The target is a bacterial transcriptional regulator of the MerR family. Its binding site takes in a helical stretch rich in aromatic and basic side chains, a short loop, and the helical surfaces beyond that loop.

Target sequence: MTQTLTQTPPQSLDGEAHQQTAAGEQDTEQDTAYDIAEVAALTGLTPHTLRYYERAGLVRSPRRDATGRRRYDDRDLSWLRFLTRLRSTGMPIRVVRDYVELCWAGDGNEAERLEILEAHRDVLRERLAQAQHDLEHIDLKIALYRKALP

Starting design, a 67-residue minibinder: MSAETYDRVYDLEQQFLDRIGGLDDEEQDRLASAAYRFLDENEADLGPASGLTVEELAERFFRRNRR

All structures and outcomes here come from computation, and none has been measured. Each candidate makes its replacements on the incumbent, the best design so far, and is compared with it. The binder meets the target through its first two helices; residues mentioned from His48 upward are the target's.

## Candidate 1

The binder's second helix takes Gln28 to Asn and Leu39 to Arg. Gln28 hydrogen-bonds to the target's Arg51, and Leu39 rests against Arg94. The candidate comes out far behind in the prediction, with no reliable placement on the target. Asn may be too short to reach Arg51, and Arg39 would bring a positive charge up to another.

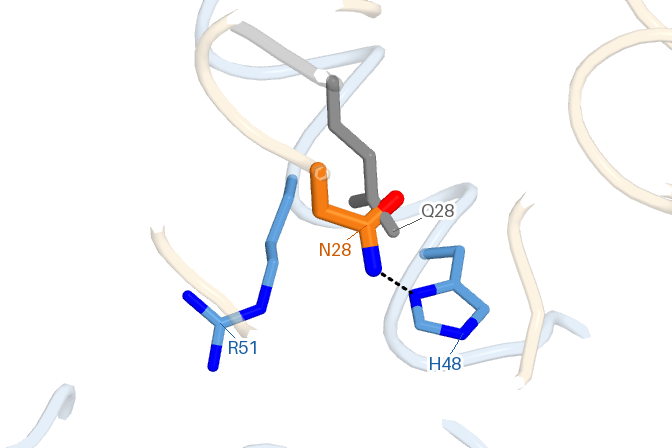
Gln28 to Asn near His48 and Arg51, with the old side chain gray, the new one orange and target residues blue. In every panel, a dashed line is a polar contact in that particular model; some don't hold up in repeat predictions, and the text doesn't count them.

## Candidate 2

In the first helix, the replacements are Tyr6 to Asp and Val9 to Leu. Tyr6 lies against the target's Pro92, Val95, His120 and Val123, while Val9 touches Pro92. Together they are predicted to be very harmful, and the binding mode becomes uncertain. A small charged Asp probably suits this largely nonpolar patch poorly, though Leu9 may contribute.

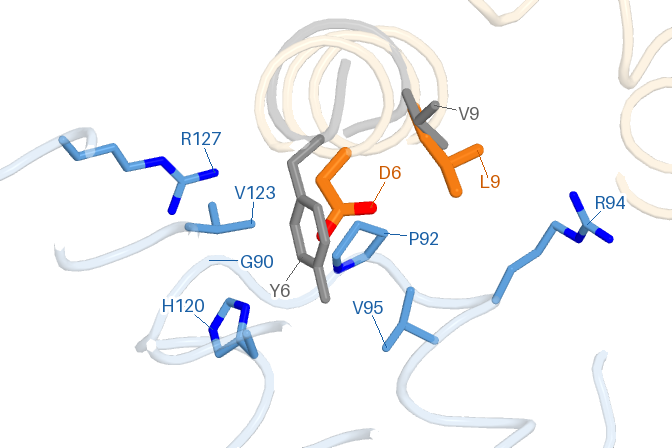
Tyr6 to Asp and Val9 to Leu around Pro92, Val95, His120 and Val123.

## Candidate 3

This candidate pairs Asp7 to Asn with Leu17 to Phe, both in the first helix. Asp7 forms a salt bridge with the target's Arg127. Leu17 nestles among Thr49, Tyr52 and Ile93, its backbone hydrogen-bonded to His48. The prediction puts the pair behind the incumbent. Asn7 has only a hydrogen bond to Arg127, and Phe17 loses Thr49 while keeping the other contacts. The lost charge or the ring's fit could be responsible.

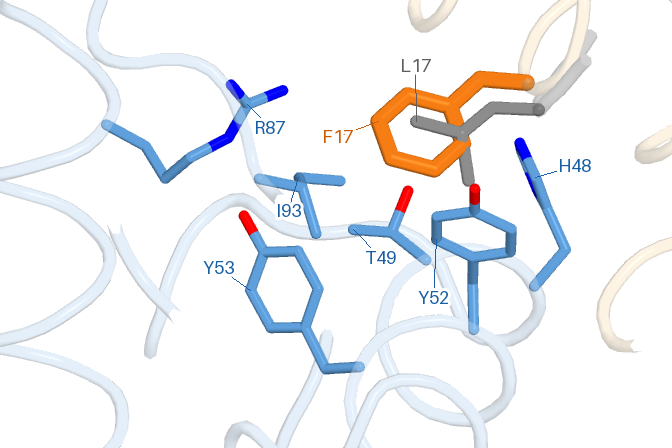
Leu17 to Phe beside His48, Thr49, Tyr52 and Ile93.

## Candidate 4

Two aromatics enter the first helix: Asp7 to Phe, at the salt bridge with the target's Arg127, and Gly21 to Tyr, where the glycine only grazes His48. The candidate comes out about level in the prediction, so the incumbent stays. Phe7 settles against Gly90, Val123, Leu124 and Arg127, and Tyr21 leans on His48. The added packing may offset the lost salt bridge, which appears dispensable here.

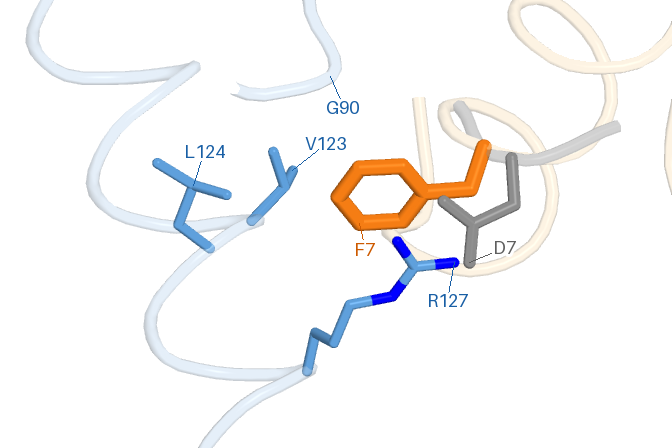
Asp7 to Phe among Gly90, Val123, Leu124 and Arg127.

## Candidate 5

Next come Tyr10 to Lys and Leu17 to Asn. The binder's Tyr10 covers the target's Arg87 and the Gly90–Met91–Pro92 loop, and Leu17 sits against Thr49, Tyr52 and Ile93. This candidate falls far behind in the prediction and yields no trustworthy complex. Both replacements trade a broad packing surface for a polar side chain, and Lys10 may also be repelled by Arg87.

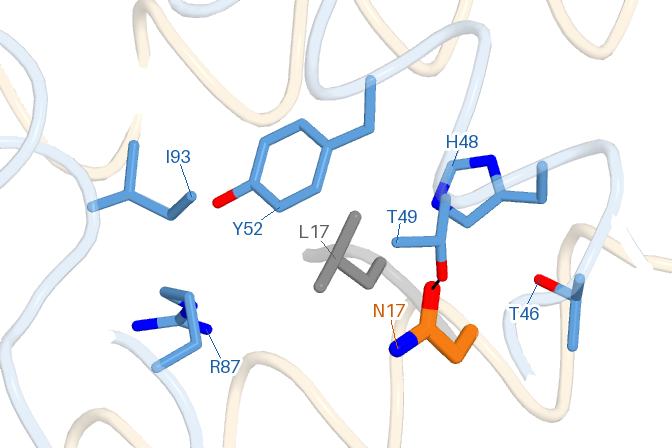
Leu17 to Asn near Thr49, Tyr52 and Ile93.

## Candidate 6

Gly21 to Tyr returns, now with Ala32 to Arg. Gly21 just brushes the target's His48, whereas Ala32, in the second helix, fits against Tyr52 and Arg55. The combination is predicted to do serious harm, leaving the binder's position unresolved. Since Tyr21 is tolerated in candidate 4, suspicion falls on Arg32, which puts bulk and positive charge into a close contact beside Arg55.

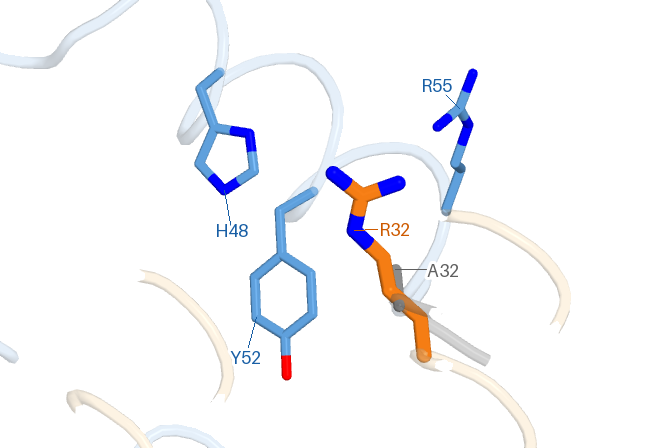
Ala32 to Arg next to Tyr52 and Arg55.

## Candidate 7

The replacements are Asp25 to Pro and Gln28 to Tyr, early in the second helix. Both old residues engage the target's Arg51, Asp25 by a salt bridge and Gln28 by a hydrogen bond. In the prediction the candidate trails badly, and no dependable arrangement emerges. Arg51 probably loses its polar partners, and proline could also alter the binder's local backbone.

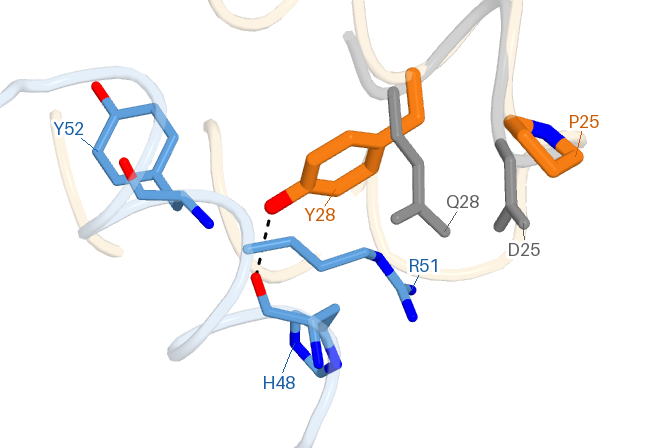
Asp25 to Pro and Gln28 to Tyr near His48, Arg51 and Tyr52.

## Candidate 8

Further along that helix are Ser33 to Asp and Ala35 to Phe. Ser33 has no consistent target contact, and Ala35 is at the fringe of the target's Tyr52. This candidate comes out ahead in the prediction and becomes the incumbent, carrying both replacements forward.

Asp33 forms a salt bridge with Arg55, while Phe35 still only skims Tyr52. Elsewhere, the binder's Phe16 now meets Tyr52, Tyr6 meets Met91 and Val9 meets Arg94. The new charge pair is a plausible reason for the gain, but Phe35 might help indirectly by adjusting how the helices sit.

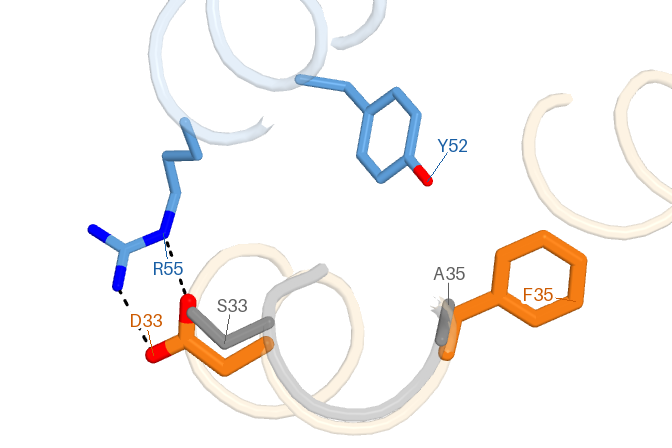
Ser33 to Asp and Ala35 to Phe beside Tyr52 and Arg55.

## Candidate 9

Here the first helix takes Tyr10 to Ala and Glu13 to Met. In the incumbent, Tyr10 covers the target's loop and hydrogen-bonds to the backbone of Arg87. Glu13 pairs with Arg87, touches Pro92 and Ile93, and hydrogen-bonds to the backbone of Ile93 and Arg94. The predicted effect is severely harmful, with no credible docking. Ala cannot cover the loop, and Met is a poor substitute for a carboxylate at backbone NH groups; either loss could matter.

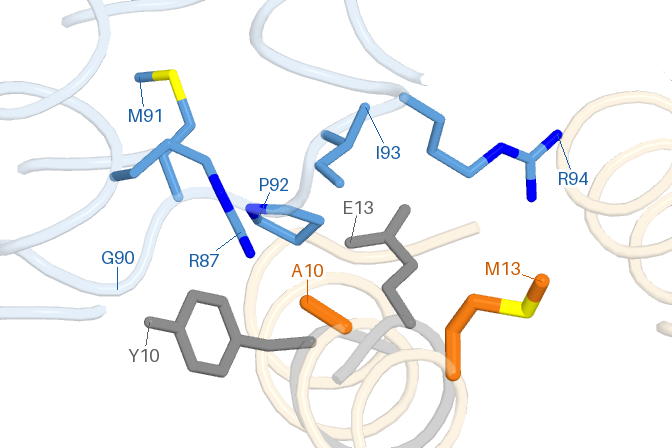
Tyr10 to Ala and Glu13 to Met, laid onto the incumbent's pose, near Arg87, Pro92, Ile93 and Arg94.

## Candidate 10

Two tyrosines are replaced: Tyr10 to Phe and Tyr36 to Val. Tyr10 lies over the target's loop and bonds to the Arg87 backbone, while Tyr36, in the second helix, rests on and hydrogen-bonds to Arg97. The prediction places this candidate far ahead, and both replacements pass into the new incumbent.

Phe10 keeps the packing on Arg87 and the loop without the hydrogen bond. Val36 leaves Arg97 for Tyr52 and Ala56, and the binder's Ala32 and Asp33 gain packing on Arg55, although Glu13 loses its salt bridge with Arg87. The compact valine may let the second helix seat more closely, but the credit cannot be divided between the two.

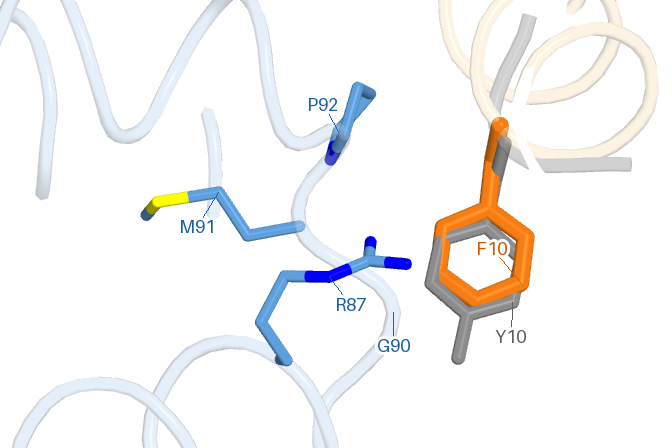
Tyr10 to Phe against Arg87, Gly90, Met91 and Pro92.

## Candidate 11

This candidate combines Phe10 to Ala and Glu13 to Ala. Phe10 spans the target's Arg87 and loop; Glu13 touches Pro92 and Ile93 and bonds to the Ile93 and Arg94 backbone. It lands far behind in the prediction, without a well-defined complex. As in candidate 9, removing the ring and the carboxylate together probably leaves too little to hold the loop region.

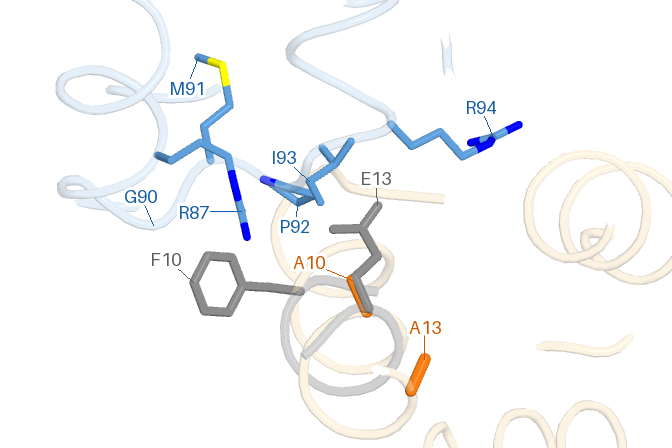
Phe10 to Ala and Glu13 to Ala, overlaid on the incumbent's pose, around Arg87, Pro92, Ile93 and Arg94.

## Candidate 12

Glu13 to Ala is now joined by Leu17 to Asn. Glu13 holds the target's backbone at Ile93 and Arg94, and Leu17 now lies against His48, Thr49 and Tyr52. The pair is predicted to be highly harmful, and the binder finds no convincing position. Keeping Phe10 is evidently not enough when the backbone bonds and the leucine's nonpolar surface both go.

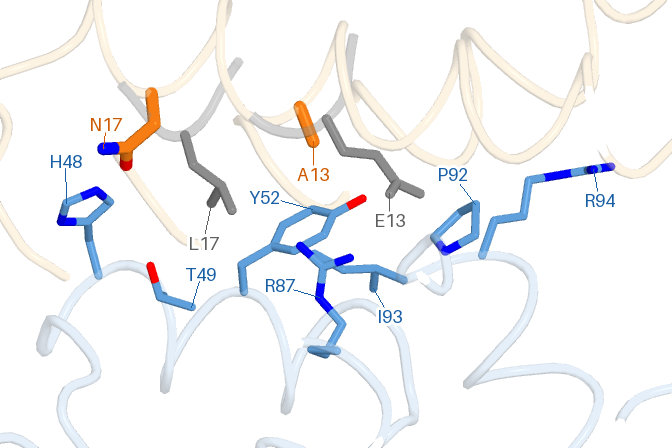
Glu13 to Ala and Leu17 to Asn, set on the incumbent's pose, near His48, Tyr52, Ile93 and Arg94.

## Candidate 13

The replacements, Ala3 to Asn and Asp40 to Thr, sit in different helices. Ala3 touches the target's Val123, and Asp40 forms salt bridges with Arg94 and Arg97. The candidate comes out a long way behind in the prediction, its placement in doubt. Thr cannot balance the arginines' charge, and the larger, polar Asn may fit poorly against Val123.

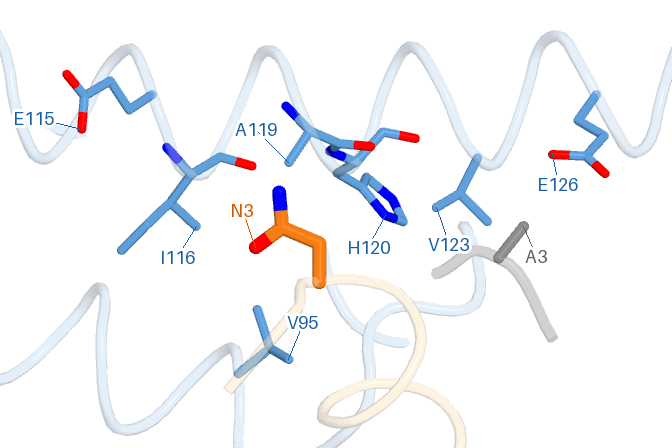
Ala3 to Asn, laid onto the incumbent's pose, near His120, Val123 and Glu126.

## Candidate 14

The first helix takes Phe10 to Trp and Leu17 to Ser. Phe10 covers the target's Arg87 and loop, and Leu17 contacts His48, Thr49 and Tyr52. The prediction leaves this candidate far behind. Trp10 touches the same residues as Phe did, but Ser17 gives up the leucine's packing and only hydrogen-bonds to His48. The binder's Gln14 also loses its bond to Arg87. The lost packing at position 17 is the likelier cause, though Trp's bulk is not ruled out.

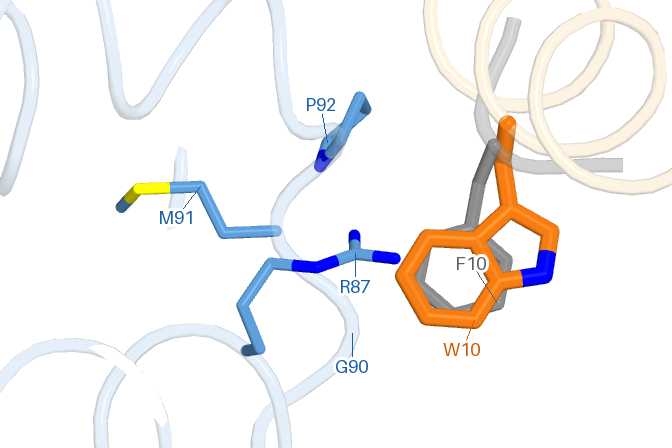
Phe10 to Trp over Arg87, Gly90, Met91 and Pro92.

## Candidate 15

Two acidic residues change: Glu13 to Tyr and Asp25 to Thr. Glu13 bonds to the target's Ile93 and Arg94 backbone, while Asp25 holds Arg51 through packing, a salt bridge and a backbone hydrogen bond. The replacements are predicted to be very harmful, and no reliable pose results. Neither new side chain has a carboxylate, so both polar anchors probably weaken.

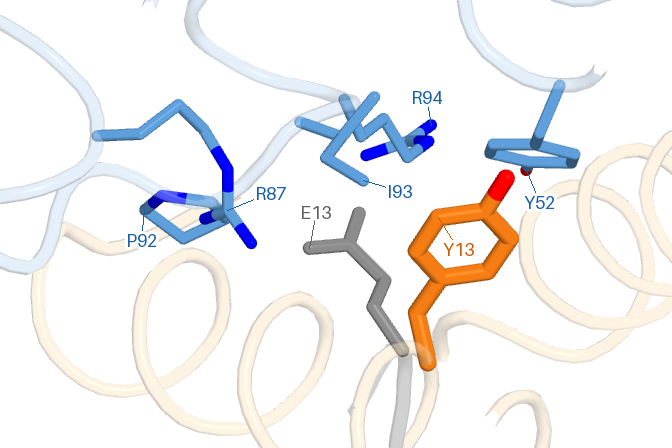
Glu13 to Tyr, overlaid on the incumbent's pose, near Pro92, Ile93 and Arg94.

## Candidate 16

At the binder's N-terminal end are Met1 to Gln and Tyr6 to Leu. Met1 hardly reaches the target's Arg94 and Val95. Tyr6 lies among Met91, Pro92, Val95, His120 and Val123, hydrogen-bonding to His120. This candidate comes out behind in the prediction. Gln1 makes no lasting contact, and Leu6 retains only Pro92 and Val123, suggesting that nonpolar character alone does not match the tyrosine's reach and hydroxyl.

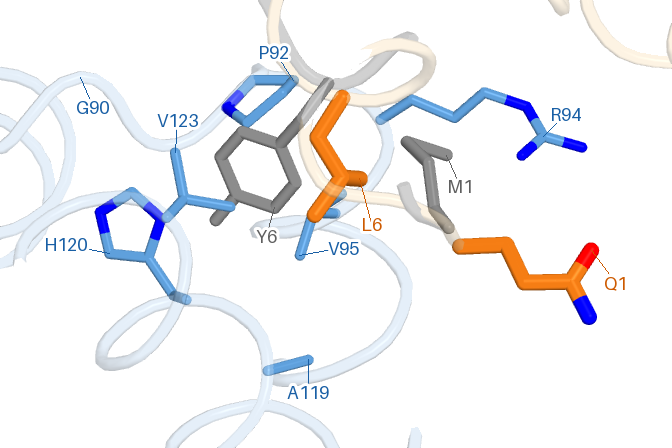
Met1 to Gln and Tyr6 to Leu near Pro92, Val95, His120 and Val123.

## What this target wants

The best design is candidate 10, which carries Tyr10 to Phe, Ser33 to Asp, Ala35 to Phe and Tyr36 to Val. It comes out far ahead of the start in the prediction, with a confidently modelled interface.

Final sequence: MSAETYDRVFDLEQQFLDRIGGLDDEEQDRLADAFVRFLDENEADLGPASGLTVEELAERFFRRNRR

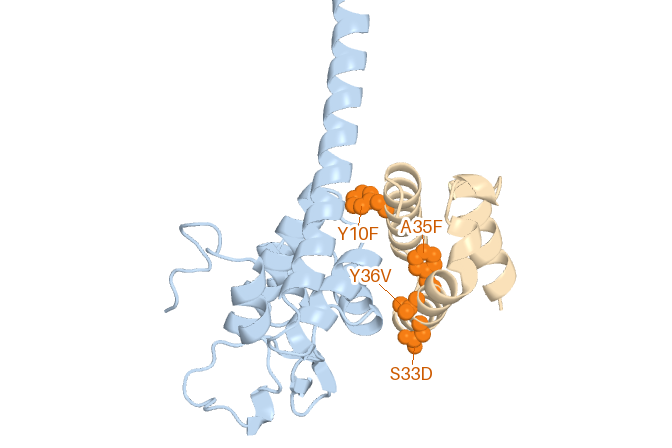
The final complex, with the target pale blue, the binder pale orange and side chains that differ from the start as orange spheres.

Because replacements come in pairs, individual preferences are inferences. On the binder's first helix, the predictions favor Tyr6 between the target's Pro92 and His120, Phe10 over the Gly90–Pro92 loop, Glu13 at the Ile93 and Arg94 backbone, and Leu17 against His48, Thr49 and Tyr52. Positions 7 and 21 look more permissive, accepting aromatics together.

On the second helix, they favor acids facing the target's arginines: Asp25 and Asp29 at Arg51, Asp29 and Asp33 at Arg55, Asp40 at Arg94 and Arg97, and Glu43 at Arg94. Compact, nonpolar Ala32 and Val36 suit the surface around Tyr52, with Phe35 alongside.

The predictions argue against placing positive charges beside these arginines, removing the carboxylates at binder positions 13, 25 and 40, crowding position 32, and putting small or strongly polar side chains at positions 6, 10 and 17.